Side-chain variants of a minibinder against a ribonuclease P protein

The target is the protein component of ribonuclease P from Nitrospirota, part of the enzyme that trims the 5′ ends of transfer RNA precursors. Its site is a patch of aromatic and aliphatic side chains from a helix and neighbouring strands, bordered by lysines and arginines.

Target sequence: MPNDSLRSLAKRRDFELVFKEGLSAAAKYLVVYARPNELSWNRLGLSVSKKIGNAVIRNRVKRLLREAVREVLEGASHHYDFVIVAKKTAAEAGLENFIREIEKFLPKISHEKSSDSIH

Starting minibinder, 94 residues: EPPAMSEEEAEFFLEEFQDSIKRAKKKGDTESAEIFKKMYKALKKKGASGIPTEIVALFRMFILFGRRDGIPGVKEVTDEDLEDLKKKLNKYLN

Folding the sequences together gives this model.
């Protein structure tokens, strides 16, 4: 079942909500915006401009970013709307670079716990 | 309470505004070039924390939608949407 937990973020209003209300962080390769959603799946909007490289390079970056988001969100109890803007440096990044940057912006997702968690 | 622009995001925006000014000038789109110039100047002068949060969202939207060919699945952004965004930005910048 490919992409059942990750769909495209397509509507202007959904981007507006992410930008107005979500978490925001910029790092070496990416600028990441994310907002919890109330859906049964995650959504991802990618911005990979032509200045990053040719179509082969841009498609590689898009593929790796989708894979990184899926890995970071594996097993998470909540779903998110993401917008990820690739910087020029993203052309040189590998999957692990993207995972680390996305994980840094959403640390509670990897270890999110209920209100009954240990203190 | 709404997320503020970090210094790192501000640096990214300043670079993006400069690239966007160049692209707009090459197209003969002087209106967009002037909007990007004013956005650059405002961010440079006021810094990341000096831009109101509702305006930061407009900056993010303008950068993102101006790069339409790099955003898969953004099918509902029209030329009218982009013009509306320019109008809102001009109210702040002027």

All structures and changes in binding described here are computational predictions, unconfirmed by measurement. Each round mutates the current lead, the best design so far, and only an improvement replaces it.

The first round changes binder Phe65 to Tyr in helix 3, where the phenylalanine lies against target Arg12 and Phe15. With this mutation, the binder is predicted to grip the target about as well as before. Tyrosine trades that packing for a hydrogen bond to Arg12, while binder Asp84 loses its salt bridge there, so gains and losses may cancel.

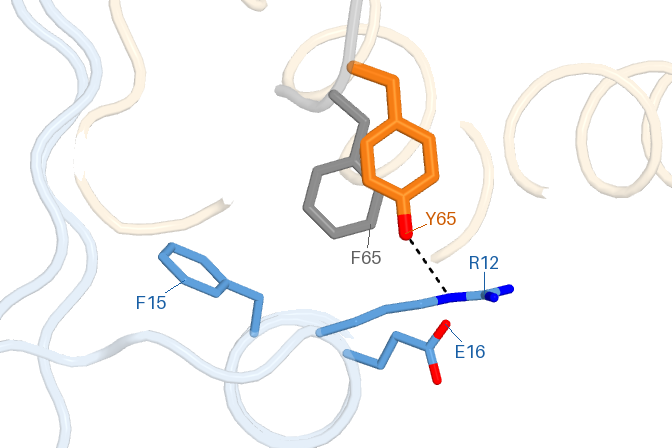
Phe65 to Tyr, with the old side chain gray, the new one orange, and target Arg12, Phe15 and Glu16 blue. Each close-up shows one of several predicted models, with close polar atoms joined by dashes; the text counts only contacts that most of the models share.

Next comes Glu9 to Tyr in binder helix 1, replacing a hydrogen-bond partner of target Ser24 and Tyr33. The prediction is reduced binding. The ring meets target Ala26 and Val31 and still bonds to Tyr33, but both this position and binder Arg60 lose their bonds to Ser24. Extra packing apparently cannot repay the disturbed polar network.

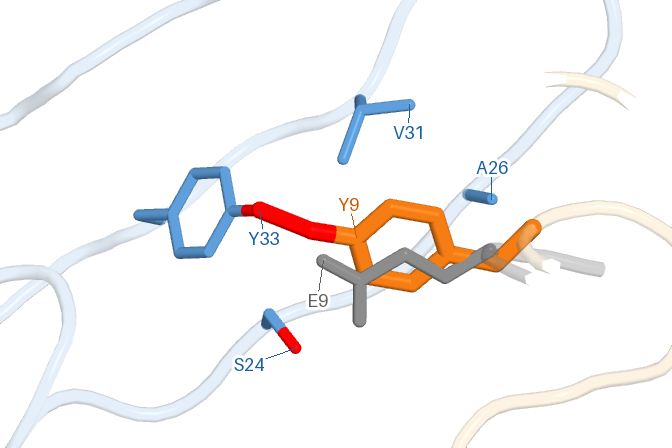
Glu9 to Tyr beside target Ser24, Ala26, Val31 and Tyr33.

Glu9 to Asp shortens the same side chain while keeping its charge. Following this mutation, the binder is expected to bind far less tightly. Aspartate loses both hydrogen bonds and only grazes target Ala26, suggesting that the reach of the carboxylate matters.

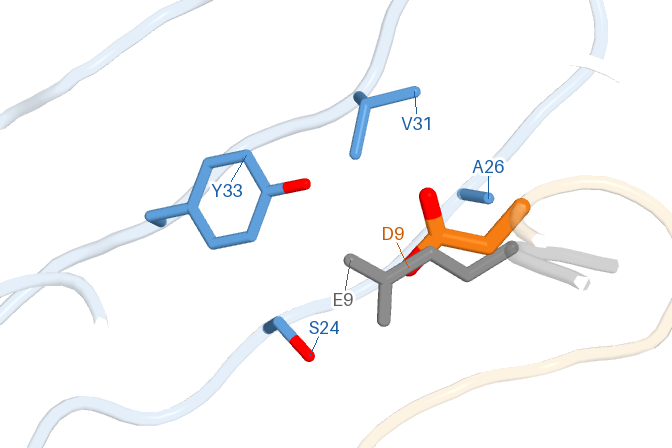
Glu9 to Asp beside target Ser24, Ala26, Val31 and Tyr33.

In binder helix 4, Asp81 to Asn neutralizes a residue that forms a salt bridge with target Arg12. The mutation is predicted to be neutral for binding. Asparagine still rests against Arg12 and hydrogen-bonds to it, which may be an adequate substitute.

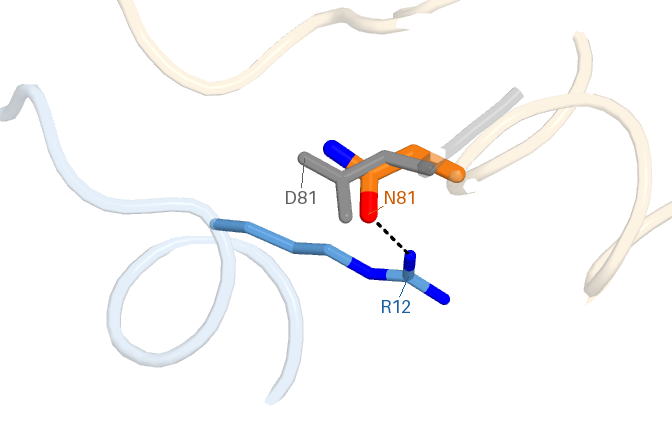
Asp81 to Asn beside target Arg12.

Thr53 to Arg alters a position in binder helix 3 with no stable target contact. For this variant, the computed result is a gain over the current lead. Arginine makes no lasting contact either, so the contacts do not explain the improvement. Arg53 is carried forward.

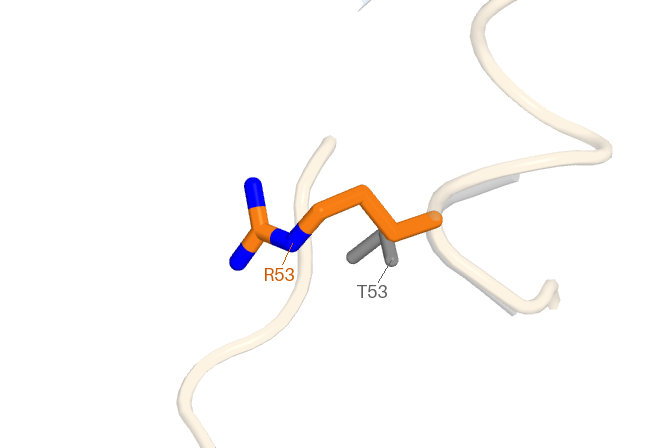
Thr53 to Arg, with no target residue near enough to draw.

Met61 to Ala trims a helix 3 side chain that lies across target Phe15, Glu16 and Phe19. With alanine built in, the target is expected to find the binder a looser partner. Only the Phe19 contact survives, and the small methyl group probably leaves the aromatic patch poorly covered.

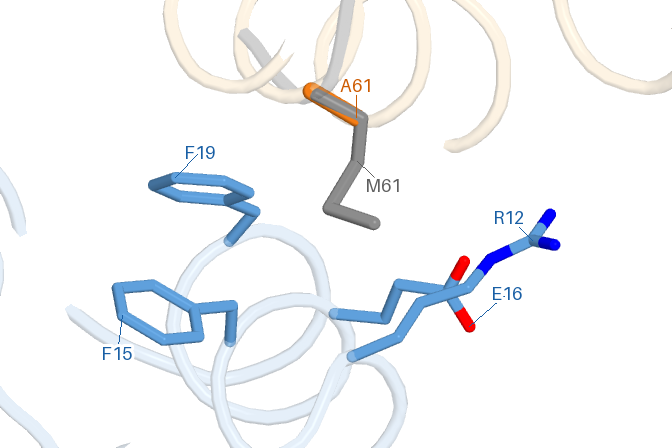
Met61 to Ala beside target Arg12, Phe15, Glu16 and Phe19.

Gly73 to Ala adds a methyl group in the binder loop after helix 3, where glycine brushes target Ala10. The modelled grip is about the same. Alanine only skims target Leu9 and Phe15, presumably burying too little surface to matter.

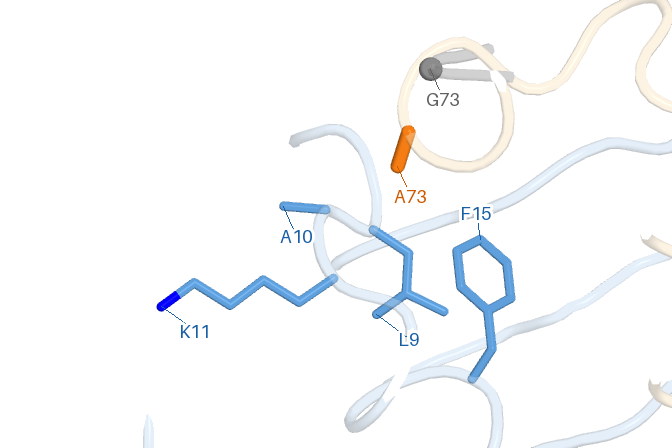
Gly73 to Ala beside target Leu9, Ala10, Lys11 and Phe15.

Ile71 to Tyr and Glu76 to Asn are examined together in that loop. The isoleucine sits against target Ser47, and the glutamate lightly contacts Ala10 and Lys11. The prediction is essentially no effect on binding. Neither new residue holds a target contact, although binder Arg23 gains a hydrogen bond to target Ser49 that may offset the loss.

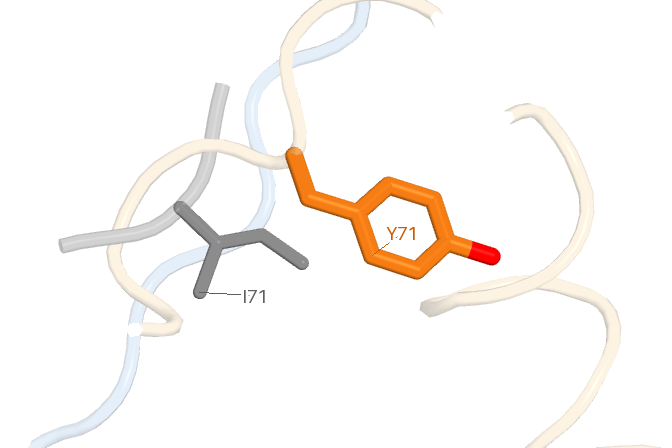
Ile71 to Tyr, with the old binder overlaid on the new pose and no target residue close enough to draw.

Lys88 to Leu removes a positive charge in helix 4 that sits near the like charge of target Arg12. Following this mutation, the binder is expected to bind less tightly. Leucine finds no steady partner, and binder Asp84 loses its salt bridge to Arg12. The lysine may help position nearby acidic residues despite the apparent repulsion.

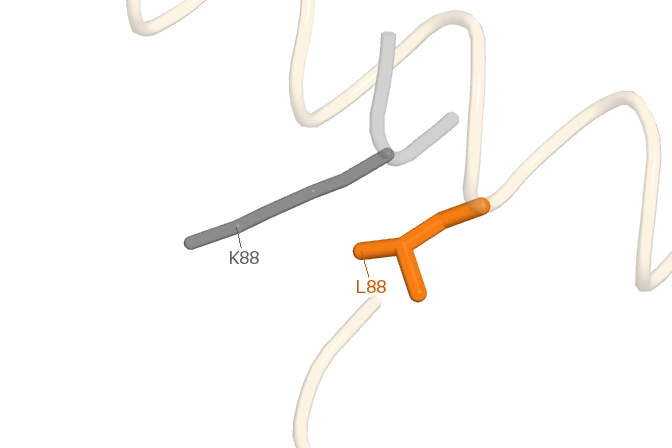
Lys88 to Leu, with the old binder overlaid on the new pose and no target residue close enough to draw.

Ile71 to Asp is paired with Gly73 to Ala, changing the loop residues that lie against target Ser47 and beside Ala10, respectively. The pair is predicted to be favorable for binding. Asp71 forms salt bridges with target Arg58 and Lys62 and a backbone hydrogen bond with Val48. Ala73 nestles against target Phe15, Leu46 and Ser47, bonding backbone to backbone with Leu46. Since Ala73 alone is neutral, the gain seems to need the aspartate, whose charge may draw the loop into place. Whether alanine then helps is unresolved, and both mutations join the current lead.

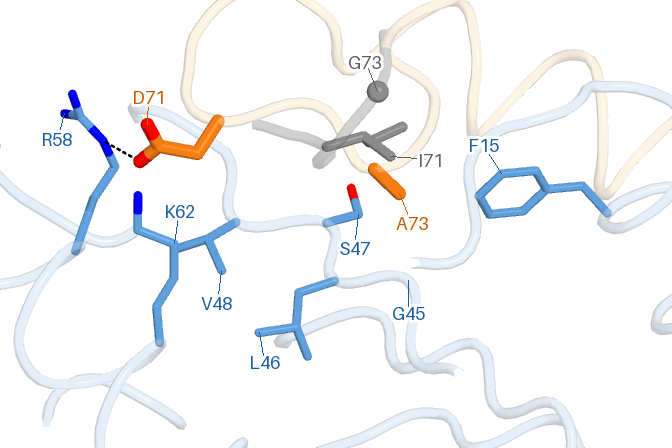
Ile71 to Asp and Gly73 to Ala near target Phe15, Leu46, Val48, Arg58 and Lys62, with the old binder overlaid on the new pose.

Gly70 to Met and Val74 to Leu enlarge two loop residues. The glycine skirts target Val48, Ser49, Lys50 and Arg58, while the valine contacts Phe15. The computed result is a loss relative to the current lead. Met70 leans on Lys50 and Leu74 keeps Phe15, but binder Asp71 loses its bridge to Arg58. Added bulk may unseat the loop, though neither mutation can be blamed individually.

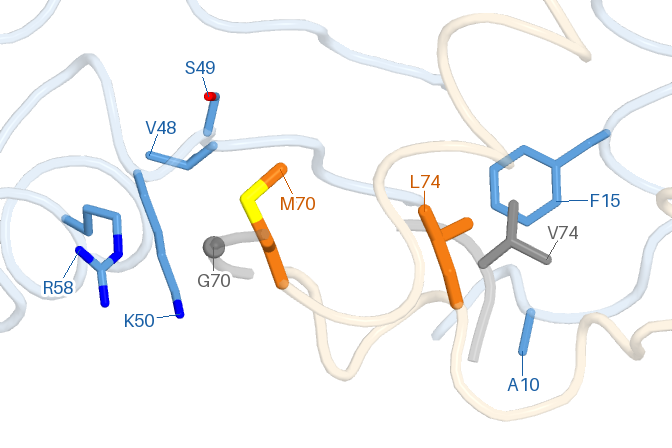
Gly70 to Met and Val74 to Leu near target Phe15, Val48, Lys50 and Arg58.

Glu1 to Gln, at a binder terminus with no stable target contact, accompanies Val74 to Ala, which shrinks the residue against target Phe15. With both built in, the target is expected to find a largely unchanged partner. Ala74 keeps Phe15 and also meets target Ala10, so a small side chain appears sufficient here.

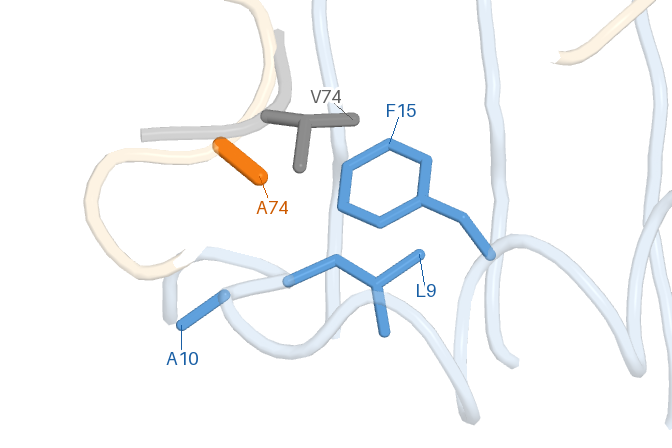
Val74 to Ala beside target Leu9, Ala10 and Phe15.

Arg60 to Phe in helix 3 is combined with Val74 to Leu beside target Phe15. The arginine lies against target Phe19 and Tyr33 and hydrogen-bonds to Ser24 and the Phe19 backbone. With these mutations, the binder is predicted to grip far worse. Phe60 contacts both rings and target Val85 but cannot supply those hydrogen bonds, while Leu74 still meets Phe15. The lost bonds are a plausible cause, although the leucine is never tested alone.

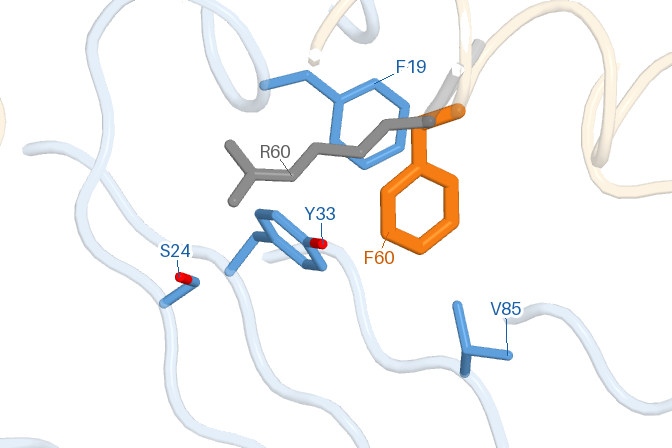
Arg60 to Phe beside target Phe19, Ser24, Tyr33 and Val85.

The next round looks at Phe13 to Lys in helix 1, where the ring has only glancing contact with target Tyr33. The prediction is little change in binding. Lysine hydrogen-bonds to Tyr33, but binder Glu16 loses its salt bridge to target Lys51, perhaps an even exchange.

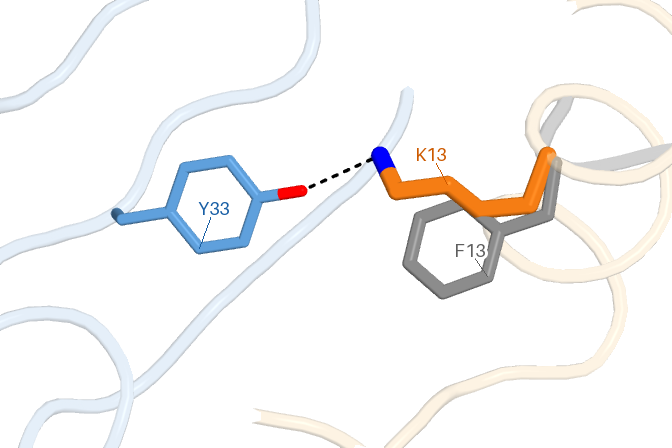
Phe13 to Lys beside target Tyr33.

Ile63 to Trp enlarges a helix 3 residue that has no persistent contact with the target. Following this mutation, the binder is expected to bind more tightly. The indole reaches target Val85, probably burying hydrophobic strand surface beyond the reach of isoleucine. Trp63 is carried forward.

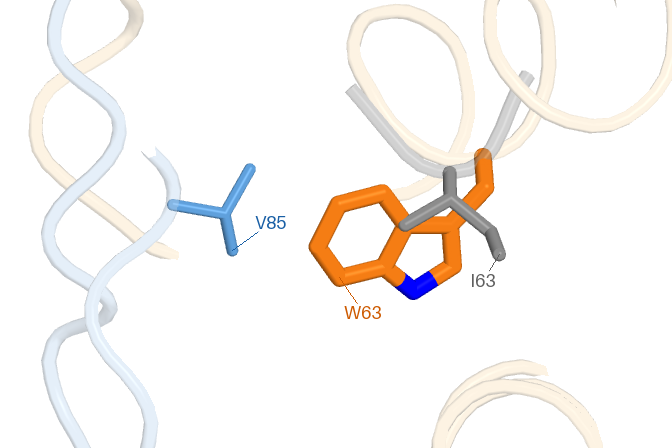
Ile63 to Trp beside target Val85.

Glu9 to Asp is then made in this new lead, where glutamate bonds to target Ser24 and Tyr33 and also contacts Val31. The mutation is predicted to be unfavorable for binding. Here aspartate keeps both hydrogen bonds but loses Val31. The penalty is milder than before, and it suggests that the longer side chain fits better even when both acids can bond.

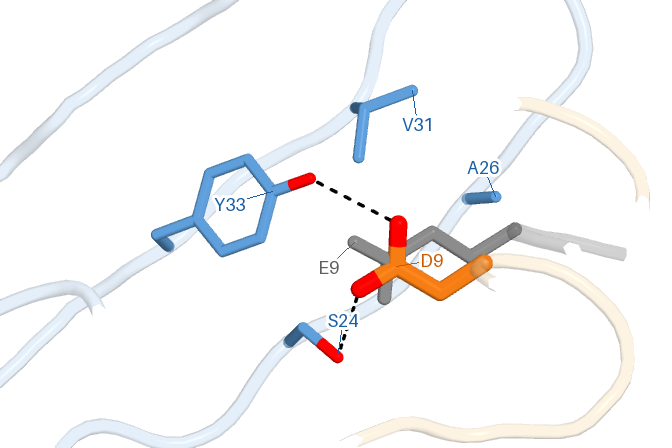
Glu9 to Asp beside target Ser24, Ala26, Val31 and Tyr33.

The best design in the series carries Thr53 to Arg, Ile63 to Trp, Ile71 to Asp and Gly73 to Ala. Its predicted binding is far better than that of the starting design, and its interface is modelled with confidence.

Its sequence: EPPAMSEEEAEFFLEEFQDSIKRAKKKGDTESAEIFKKMYKALKKKGASGIPREIVALFRMFWLFGRRDGDPAVKEVTDEDLEDLKKKLNKYLN

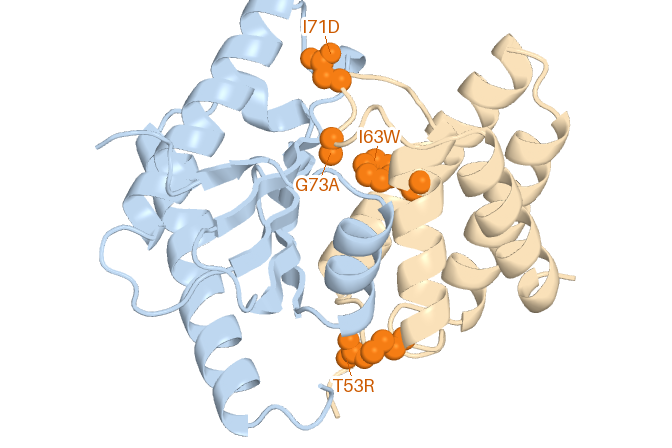
The whole final complex, with the target pale blue, the binder pale orange and side chains that differ from the start as orange spheres.

The predictions favor a binder that covers the hydrophobic centre of the site while satisfying the polar groups beside it. Binder Met61, Leu64 and Phe65 cover the patch around target Phe15 and Phe19, and the aromatic Phe12 and Trp63 meet target Val85. Long polar side chains, binder Glu9 and Arg60, engage target Ser24 and Tyr33. Acids suit the basic rim: binder Asp71 pairs with target Arg58 and Lys62, binder Glu16 and Asp19 with target Lys51, and binder Asp81 and Asp84 with target Arg12, though Asn serves at position 81. Arginine is preferred to threonine at binder position 53 for no evident structural reason.

The same predictions argue against shortening binder Glu9 or replacing it with tyrosine, trimming Met61, or exchanging Lys88 for leucine merely because it faces a like charge. They also disfavor Met70 and Phe60, each seen only alongside Leu74, and support keeping the loop compact around its aspartate, with small side chains at positions 70, 73 and 74.